Editing a minibinder against a Corynebacterium YCII-related protein

The target is a YCII-related domain-containing protein from an unclassified Corynebacterium.

Target sequence, possibly one domain of the protein: MKTFLITYMYDTESSTIDQLRPPHRVFLAQLKEEGKLVGSGRLVEGTGAGNAIIILQLSENSTIADVENLLEDDPFCNHNAIDGRTIQVWDPTLKIWD

Starting binder sequence: SWIDRLLGEFDNGDAESAQDLIRRSARFVRWLARTGHLTEDEADELLDQLAELAAEVAAQPFDADDVRDRLRAILEILERRATQ

Here is the predicted structure of the unmutated complex.
Amino acid sequence: MKTFLITYMYDTESSTIDQLRPPHRVFLAQLKEEGKLVGSGRLVEGTGAGNAIIILQLSENSTIADVENLLEDDPFCNHNAIDGRTIQVWDPTLKIWD
Amino acid sequence: SWIDRLLGEFDNGDAESAQDLIRRSARFVRWLARTGHLTEDEADELLDQLAELAAEVAAQPFDADDVRDRLRAILEILERRATQ
């Protein structure tokens, strides 16, 4: 399995983000049902460099381009609600999930 | 692509939409620098380019095709750096 760390940056006072959050969570729930979502959530404290994290676990031959295509179904992305995102391949050497 | 969707927001030369996208792009530049995806010098150069675009838009009328093409070039740099 190959793990990806996605970070979103958006305006925390955006009414568009607030309106899109329910369908965004439906998108994440579908990924969870498909066994692709390890976890997701907002960054709420600290000197954080973003607003939300999504952790995906996909097949070993998956690429960053596959993640980009998958994220096109996220309402935050396909409604132009985020200001930017990063996608990194991550090696979770210590983890509590399989 | 999300870049294509962002750039479509000012296809009719709307100055306010162009200024908004320039401001959002500047936030993205600063965020990439803060997170180590751009050096300080790279971020300063991109911010200077965005400031030049903002001045061009403010001087109305402005060349929407030129502004869009220059913003696309900047956003494509940012997208590549965001995946390193």
């Amino acid at each position: 399995m190959k793990t990806f760390l996605i970070t979103y940056m958006y305006d925390t006072e955006s009414s568009t983000i607030d309106q899109l959050r329910p369908p965004h969570r439906v998108f994440l729930a579908q990924l969870k049902e498909e066994g692709k979502l390890v976890g997701s959530g907002r960054l709420v404290e600290g000197t954080g460099a973003g607003n939300a994290i999504i952790i995906l676990q996909l097949s070993e031959n998956s690429t960053i381009a596959d993640v980009e295509n998958l994220l096109e179904d996220d309402p935050f992305c396909n409604h132009n609600a985020i200001d930017g995102r990063t996608i990194q391949v991550w090696d979770p050497t210590l983890k509590i999930w399989d | 692509s999300w870049i294509d969707r962002l750039l479509g927001e000012f296809d009719n030369g709307d100055a306010e939409s162009a200024q908004d996208l320039i401001r959002r792009s500047a936030r993205f530049v600063r965020w990439l620098a803060r997170t180590g995806h751009l050096t300080e010098d790279e971020a300063d150069e991109l911010l200077d380019q965005l400031a030049e675009l903002a001045a061009e838009v403010a001087a109305q009328p402005f060349d929407a095709d030129d502004v869009r093409d220059r913003l696309r070039a900047i956003l494509e740099i940012l997208e590549r750096r965001a995946t390193q």

All structures and binding outcomes here are computed predictions, and none comes from an experiment.

The first design changes arginine 5 to histidine in the starting binder's helix 1, and is predicted to improve binding greatly. Arg5 forms a salt bridge with target Glu72, rests against Asn78 and makes a backbone hydrogen bond to Asn80. His5 hydrogen-bonds to Glu72 and stays against Asn78. Binder Leu6 loosens from target Asn80, while binder Trp2 gains packing against target Cys77, Ile82 and Asp83, so the shorter histidine may let the helix settle more closely. This design becomes the template, the running best on which further edits are made.

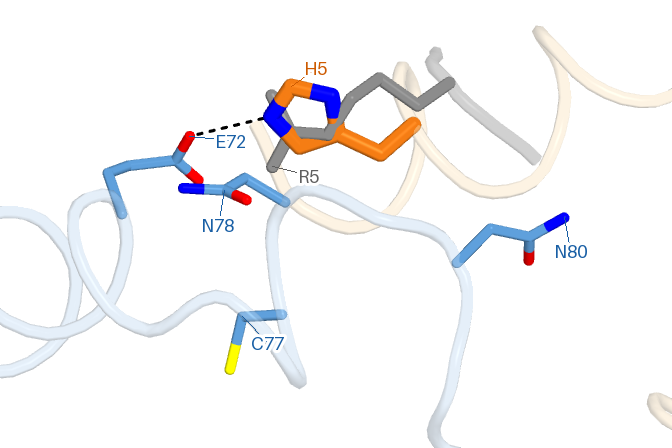
Arginine 5 to histidine, with the old side chain in gray, the new in orange, and target Glu72, Cys77, Asn78 and Asn80 in blue. Only one of the repeated predictions is pictured each time, with dashes for its possible hydrogen bonds; the text goes by what most predictions agree on, which may be fewer bonds.

Phenylalanine 28 to leucine and arginine 34 to valine in helix 2, with alanine 82 to phenylalanine in helix 4, are predicted to impair binding severely. In the template, Phe28 lies on target Gly84, Arg34 hydrogen-bonds to the backbone of target Gly48, and Ala82 touches target Thr86 while pairing backbones with Ile87. The variant cannot be placed reliably on the target, and no single edit can be blamed.

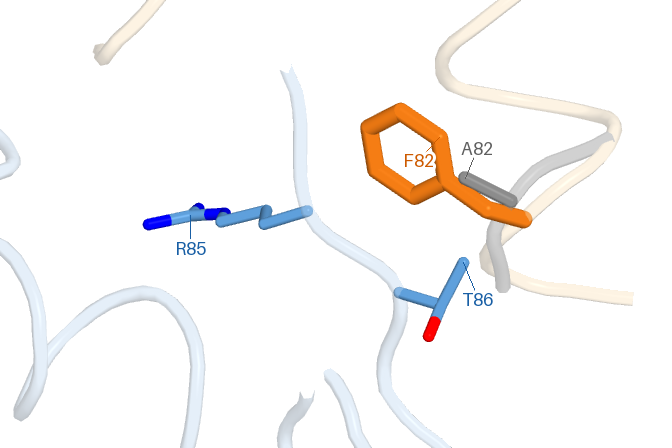
Alanine 82 to phenylalanine, laid onto the template's pose, with target Arg85 and Thr86.

Changing phenylalanine 28 to methionine alone is predicted to impair binding greatly. The packing on target Gly84 gives way to an uncertain pose. Glycine leaves the strand's backbone exposed, and a flat ring probably covers that surface better than a flexible chain does.

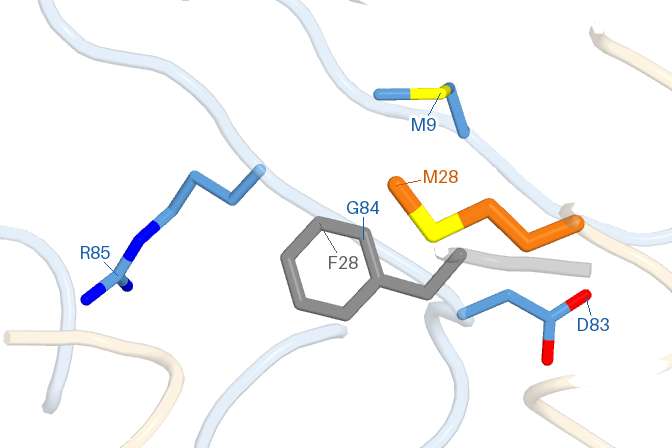
Phenylalanine 28 to methionine, with target Met9, Asp83, Gly84 and Arg85.

The next design combines tryptophan 2 to phenylalanine, leucine 6 to arginine and alanine 73 to proline, and predicted binding is about unchanged. In helix 1, Phe2 keeps tryptophan's contacts with target Glu72, Cys77, Ile82 and Arg85 but leaves Asp83 and Gly84. Where Leu6 only grazes the target, Arg6 lies against Asn80 and hydrogen-bonds to the backbone of Ile82 and Asp83. Binder position 73, in helix 4, has no lasting contact either way. Gains and costs may cancel, and the template stays.

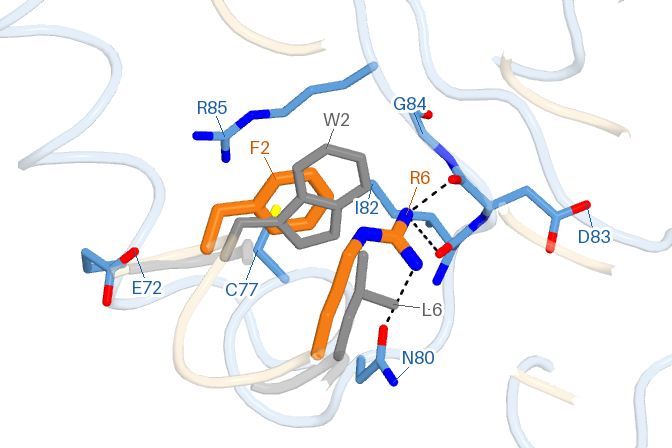
Tryptophan 2 to phenylalanine and leucine 6 to arginine, with target Glu72, Cys77, Asn80 and Ile82 through Arg85.

Phenylalanine 28 to glutamate is predicted to impair binding sharply. No dependable pose emerges. The edit removes the ring from target Gly84 and would put a negative charge near target Asp83, and either could contribute.

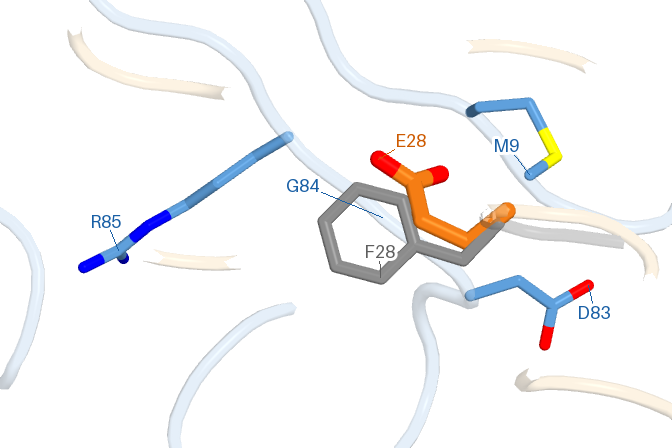
Phenylalanine 28 to glutamate, laid onto the template's pose, with target Met9, Asp83, Gly84 and Arg85.

In helix 2, arginine 24 to isoleucine is predicted to impair binding by a wide margin. Arg24 forms a salt bridge with target Asp83 and hydrogen-bonds to Asn80 and the backbone of Ile82. Ile24 retains only packing against Asp83. Binder Ser1 gains a backbone hydrogen bond to target Glu72, but that apparently cannot replace arginine's charge and hydrogen bond donors.

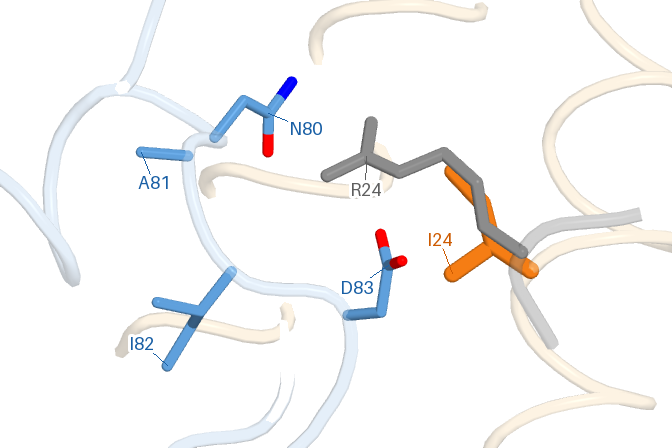
Arginine 24 to isoleucine, with target Asn80, Ala81, Ile82 and Asp83.

On its own, tryptophan 2 to phenylalanine is predicted to improve binding. Phe2 keeps the backbone hydrogen bond to target Glu72 and the packing against Ile82, Gly84 and Arg85, though in this model it leaves Cys77 and Asp83. Binder Ser1 now bonds to target Glu72 and binder His5 reaches Cys77, while binder Glu9 eases off Asn80. The smaller ring may seat the start of the helix better, which suggests that Arg6, Pro73 or both masked its benefit earlier. This design becomes the template.

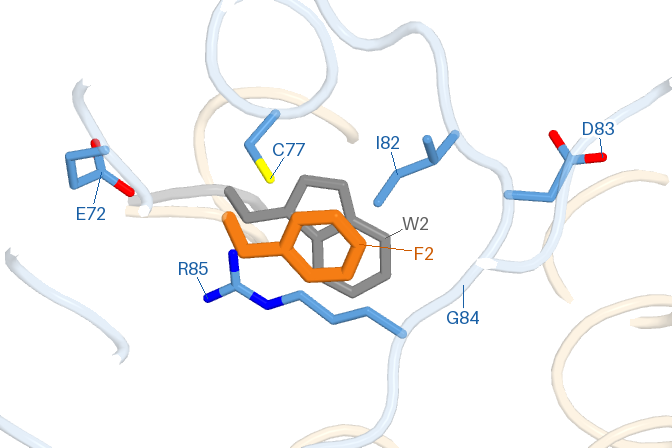
Tryptophan 2 to phenylalanine, with target Glu72, Cys77 and Ile82 through Arg85.

Together, phenylalanine 28 to tyrosine, tryptophan 31 to tyrosine and alanine 82 to aspartate are predicted to impair binding heavily. The template's Trp31, in helix 2, spreads over target Thr7, Met9, Ala49, Gly50 and Gly84 through Thr86, and hydrogen-bonds to the backbone of Gly48. Tyrosine would probably cover less of this patch, but the variant has no trustworthy pose and the edits cannot be separated.

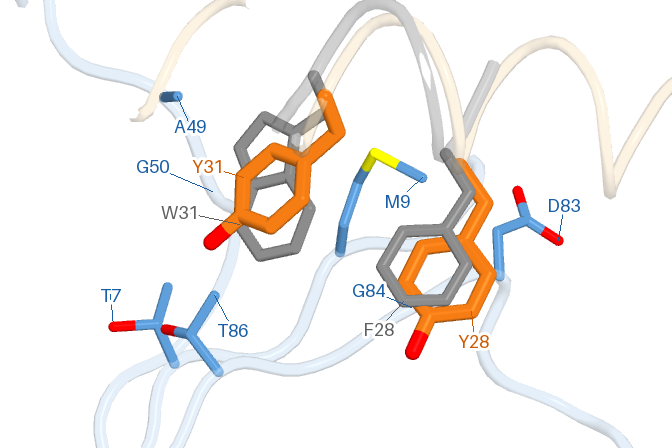
Tryptophan 31 to tyrosine and phenylalanine 28 to tyrosine, with target Thr7, Met9, Ala49, Gly50, Asp83, Gly84 and Thr86.

A design with leucine 6 to glutamine, glutamate 9 to glycine and glutamate 79 to arginine is predicted to improve binding. In helix 4, Glu79 sits near the like charge of target Glu68, whereas Arg79 forms a salt bridge with it. Binder position 6 remains marginal, Gly9 gives up a faint contact with target Asn80, and binder Arg24 gains packing there. Turning repulsion into attraction is a plausible explanation, although no design isolates it. All three edits enter the template.

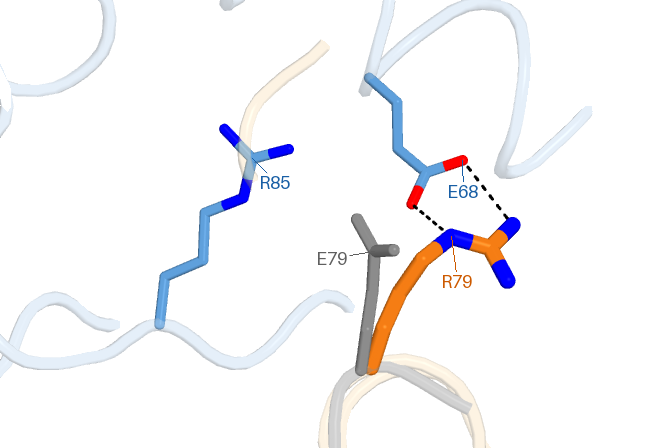
Glutamate 79 to arginine, with target Glu68 and Arg85.

Leucine 32 to arginine, in helix 2, is predicted to impair binding greatly. Arg32 presses against target Thr86, which Leu32 only brushes, and binder Phe28 reaches target Met9. However, binder Trp31 loses target Gly84 and Arg85, and binder His5 loses Cys77. The long, charged side chain may disturb the seating of the neighboring tryptophan.

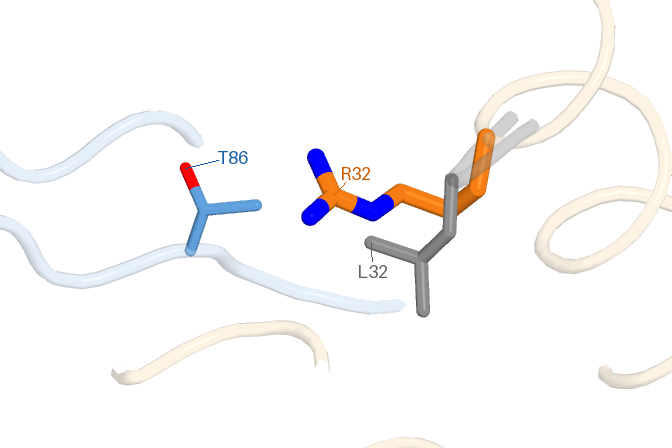
Leucine 32 to arginine, with target Thr86.

The edit of histidine 5 to arginine is predicted to impair binding. A salt bridge replaces the hydrogen bond to target Glu72 and contact with Asn78 remains, but the packing on Cys77 goes, as does binder Ser1's backbone bond to Glu72. As in the first design, fit seems to matter more here than charge pairing.

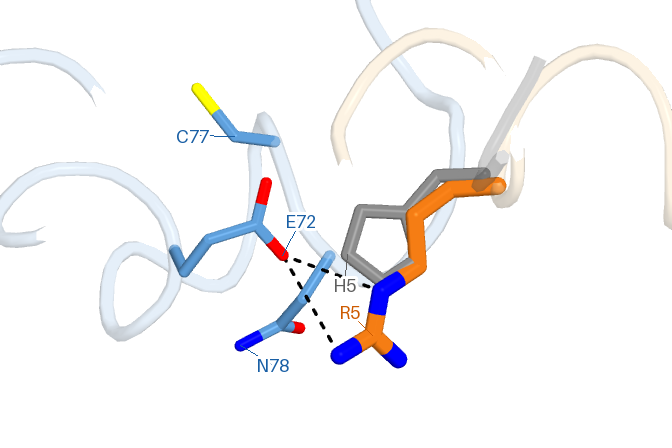
Histidine 5 to arginine, with target Glu72, Cys77 and Asn78.

Switching arginine 79 to proline is predicted to impair binding severely. The salt bridge with target Glu68 disappears, and Pro79 makes no stable contact. Binder Trp31 also slips from target Gly84 and Arg85. Proline lacks the backbone hydrogen that a helix uses, so distortion of helix 4 may add to the loss.

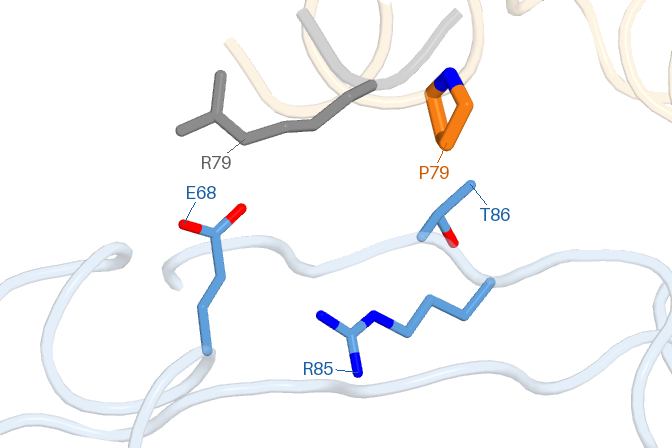
Arginine 79 to proline, with target Glu68, Arg85 and Thr86.

With phenylalanine 28 to tryptophan, predicted binding stays much the same. Phe28 contacts target Asp83 and Gly84, while Trp28 keeps Gly84 and adds a hydrogen bond to the backbone of Arg85. Binder His5 loses target Cys77. Set beside methionine and glutamate, this result suggests that an aromatic face is what counts. The template keeps Phe28.

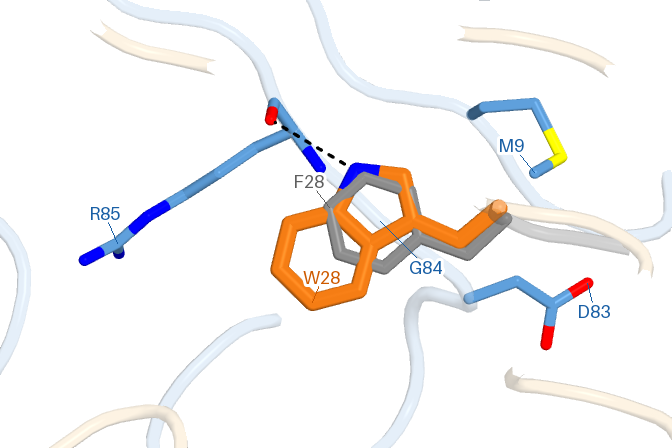
Phenylalanine 28 to tryptophan, with target Met9, Asp83, Gly84 and Arg85.

Arginine 27 to tyrosine, arginine 79 to tyrosine and glutamine 84 to asparagine are jointly predicted to impair binding greatly. Tyr27, in helix 2, trades a salt bridge with target Asp83 for packing on Met9. Tyr79 trades the bridge with target Glu68 for packing on Gly84. The binder's terminal Asn84 loses a light touch on target Ile87 and Gln88. The missing charge pairs are likely causes, though their shares are unknown.

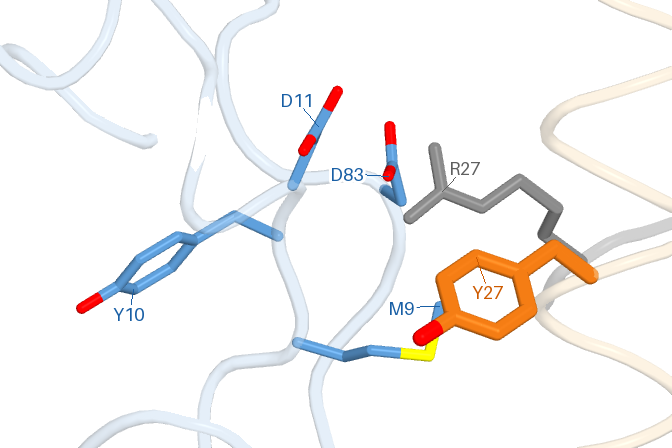
Arginine 27 to tyrosine, with target Met9, Tyr10, Asp11 and Asp83.

Alanine 82 to serine makes little difference to predicted binding. Ser82 preserves the packing on target Thr86 and the backbone pairing with Ile87, and adds a hydrogen bond to the backbone of Arg85. That bond may only repay the cost of taking a hydroxyl out of water. Ala82 stays in the template.

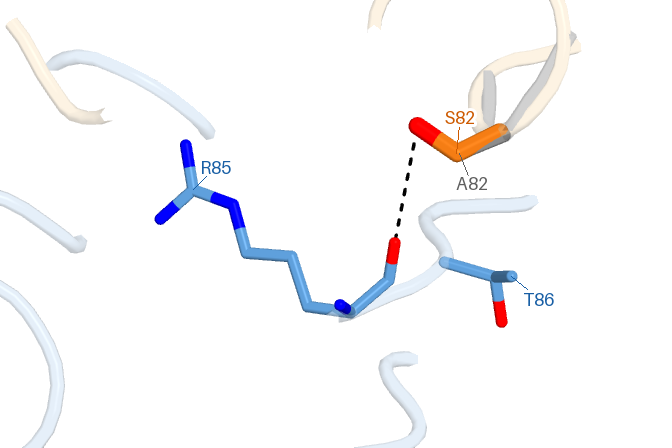
Alanine 82 to serine, with target Arg85 and Thr86.

At the end of helix 4, threonine 83 to valine leaves predicted binding essentially level. Both side chains rest against target Ile64 and Ile87, so their similar shape appears to matter more than the hydroxyl. The edit is not carried forward.

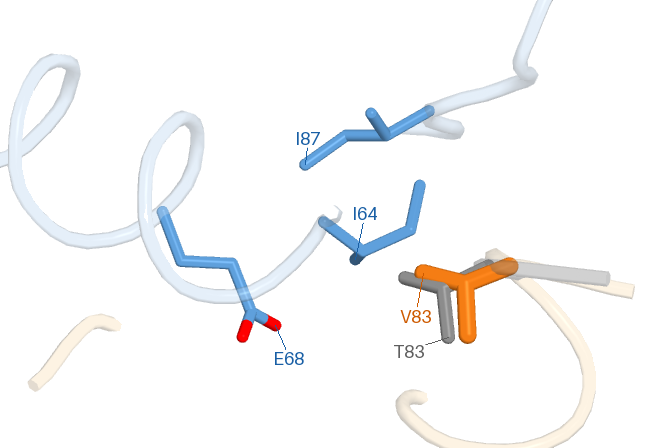
Threonine 83 to valine, with target Ile64, Glu68 and Ile87.

Changing phenylalanine 2 to aspartate is predicted to impair binding sharply. Asp2 keeps the backbone bond to target Glu72 and contact with Arg85, but loses Cys77, Ile82 and Gly84, which the ring covers in the current template. A short, charged side chain seems poorly suited to this largely nonpolar patch, even with a target arginine nearby.

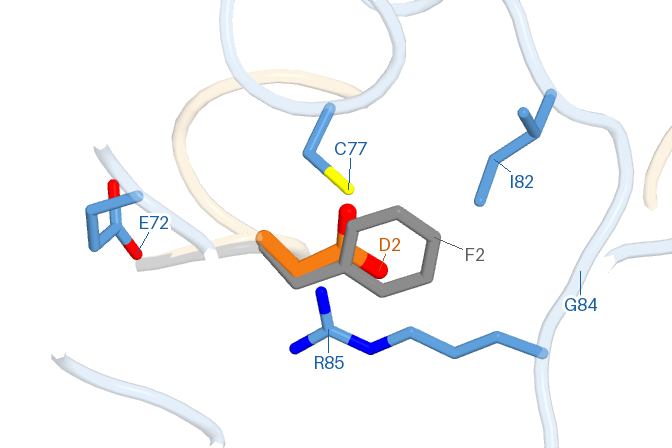
Phenylalanine 2 to aspartate, with target Glu72, Cys77, Ile82, Gly84 and Arg85.

Arginine 27 to proline is predicted to impair binding heavily. The salt bridge with target Asp83 is lost, and Pro27 merely skims Met9. Binder His5 and Arg24 also lose packing on target Cys77 and Asn80, respectively. The missing charge and a proline within helix 2 could both be responsible.

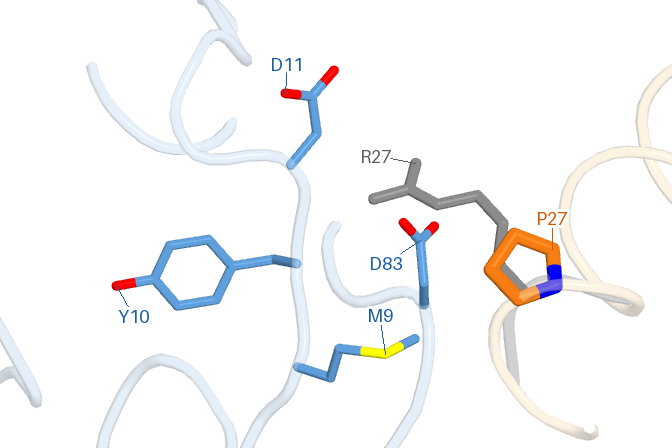
Arginine 27 to proline, with target Met9, Tyr10, Asp11 and Asp83.

Combining glutamine 6 to arginine, alanine 82 to glutamine and threonine 83 to serine is predicted to impair binding. Arg6 turns a marginal contact into hydrogen bonds with target Asn80 and the backbone of Ile82 and Asp83. Binder Gln82 bonds to target Glu68 and touches Arg85 and Thr86, but loses the backbone pairing with Ile87. Binder Ser83 keeps target Ile64 and also loses Ile87. The looser hold on that strand may outweigh the new bonds, though no edit is isolated.

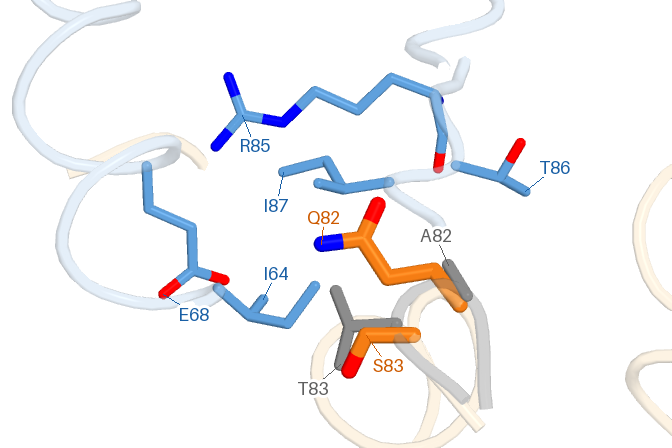
Alanine 82 to glutamine and threonine 83 to serine, with target Ile64, Glu68, Arg85, Thr86 and Ile87.

The best design overall is the template carrying tryptophan 2 to phenylalanine, arginine 5 to histidine, leucine 6 to glutamine, glutamate 9 to glycine and glutamate 79 to arginine. These edits are predicted to improve binding greatly over the start, and the interface is modelled with confidence.

Final binder sequence: SFIDHQLGGFDNGDAESAQDLIRRSARFVRWLARTGHLTEDEADELLDQLAELAAEVAAQPFDADDVRDRLRAILEILRRRATQ

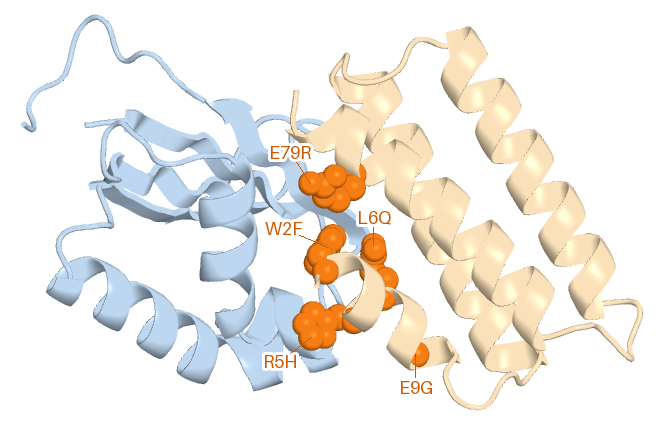
The whole final complex, with the target in pale blue, the binder in pale orange and side chains that differ from the start as orange spheres.

The predictions favor a binder that lays aromatic rings along the target strand around Gly84. At binder position 2, phenylalanine does better than tryptophan and far better than aspartate. Position 28 accepts phenylalanine or tryptophan. Trp31 covers a broad patch, although it is never edited alone. Histidine is preferred to arginine at binder position 5, beside target Glu72, Cys77 and Asn78.

Around these rings, the predictions favor binder Arg24 and Arg27 facing target Asp83, and binder Arg79 facing target Glu68. The evidence is cleanest for Arg24, since the others are changed only to proline or alongside further edits. Binder position 82 suits a small residue, alanine or serine, that preserves backbone pairing with target Ile87. Binder position 83 suits a branched threonine or valine against target Ile64 and Ile87.

The changes to avoid, on these predictions, are removing the rings at binder positions 2 and 28, giving up the salt bridges at 24, 27 and 79, putting proline at helical contact positions, and replacing Leu32 with arginine. Extra hydrogen bonds are no assurance of better predicted binding, especially when existing packing or backbone pairing is lost.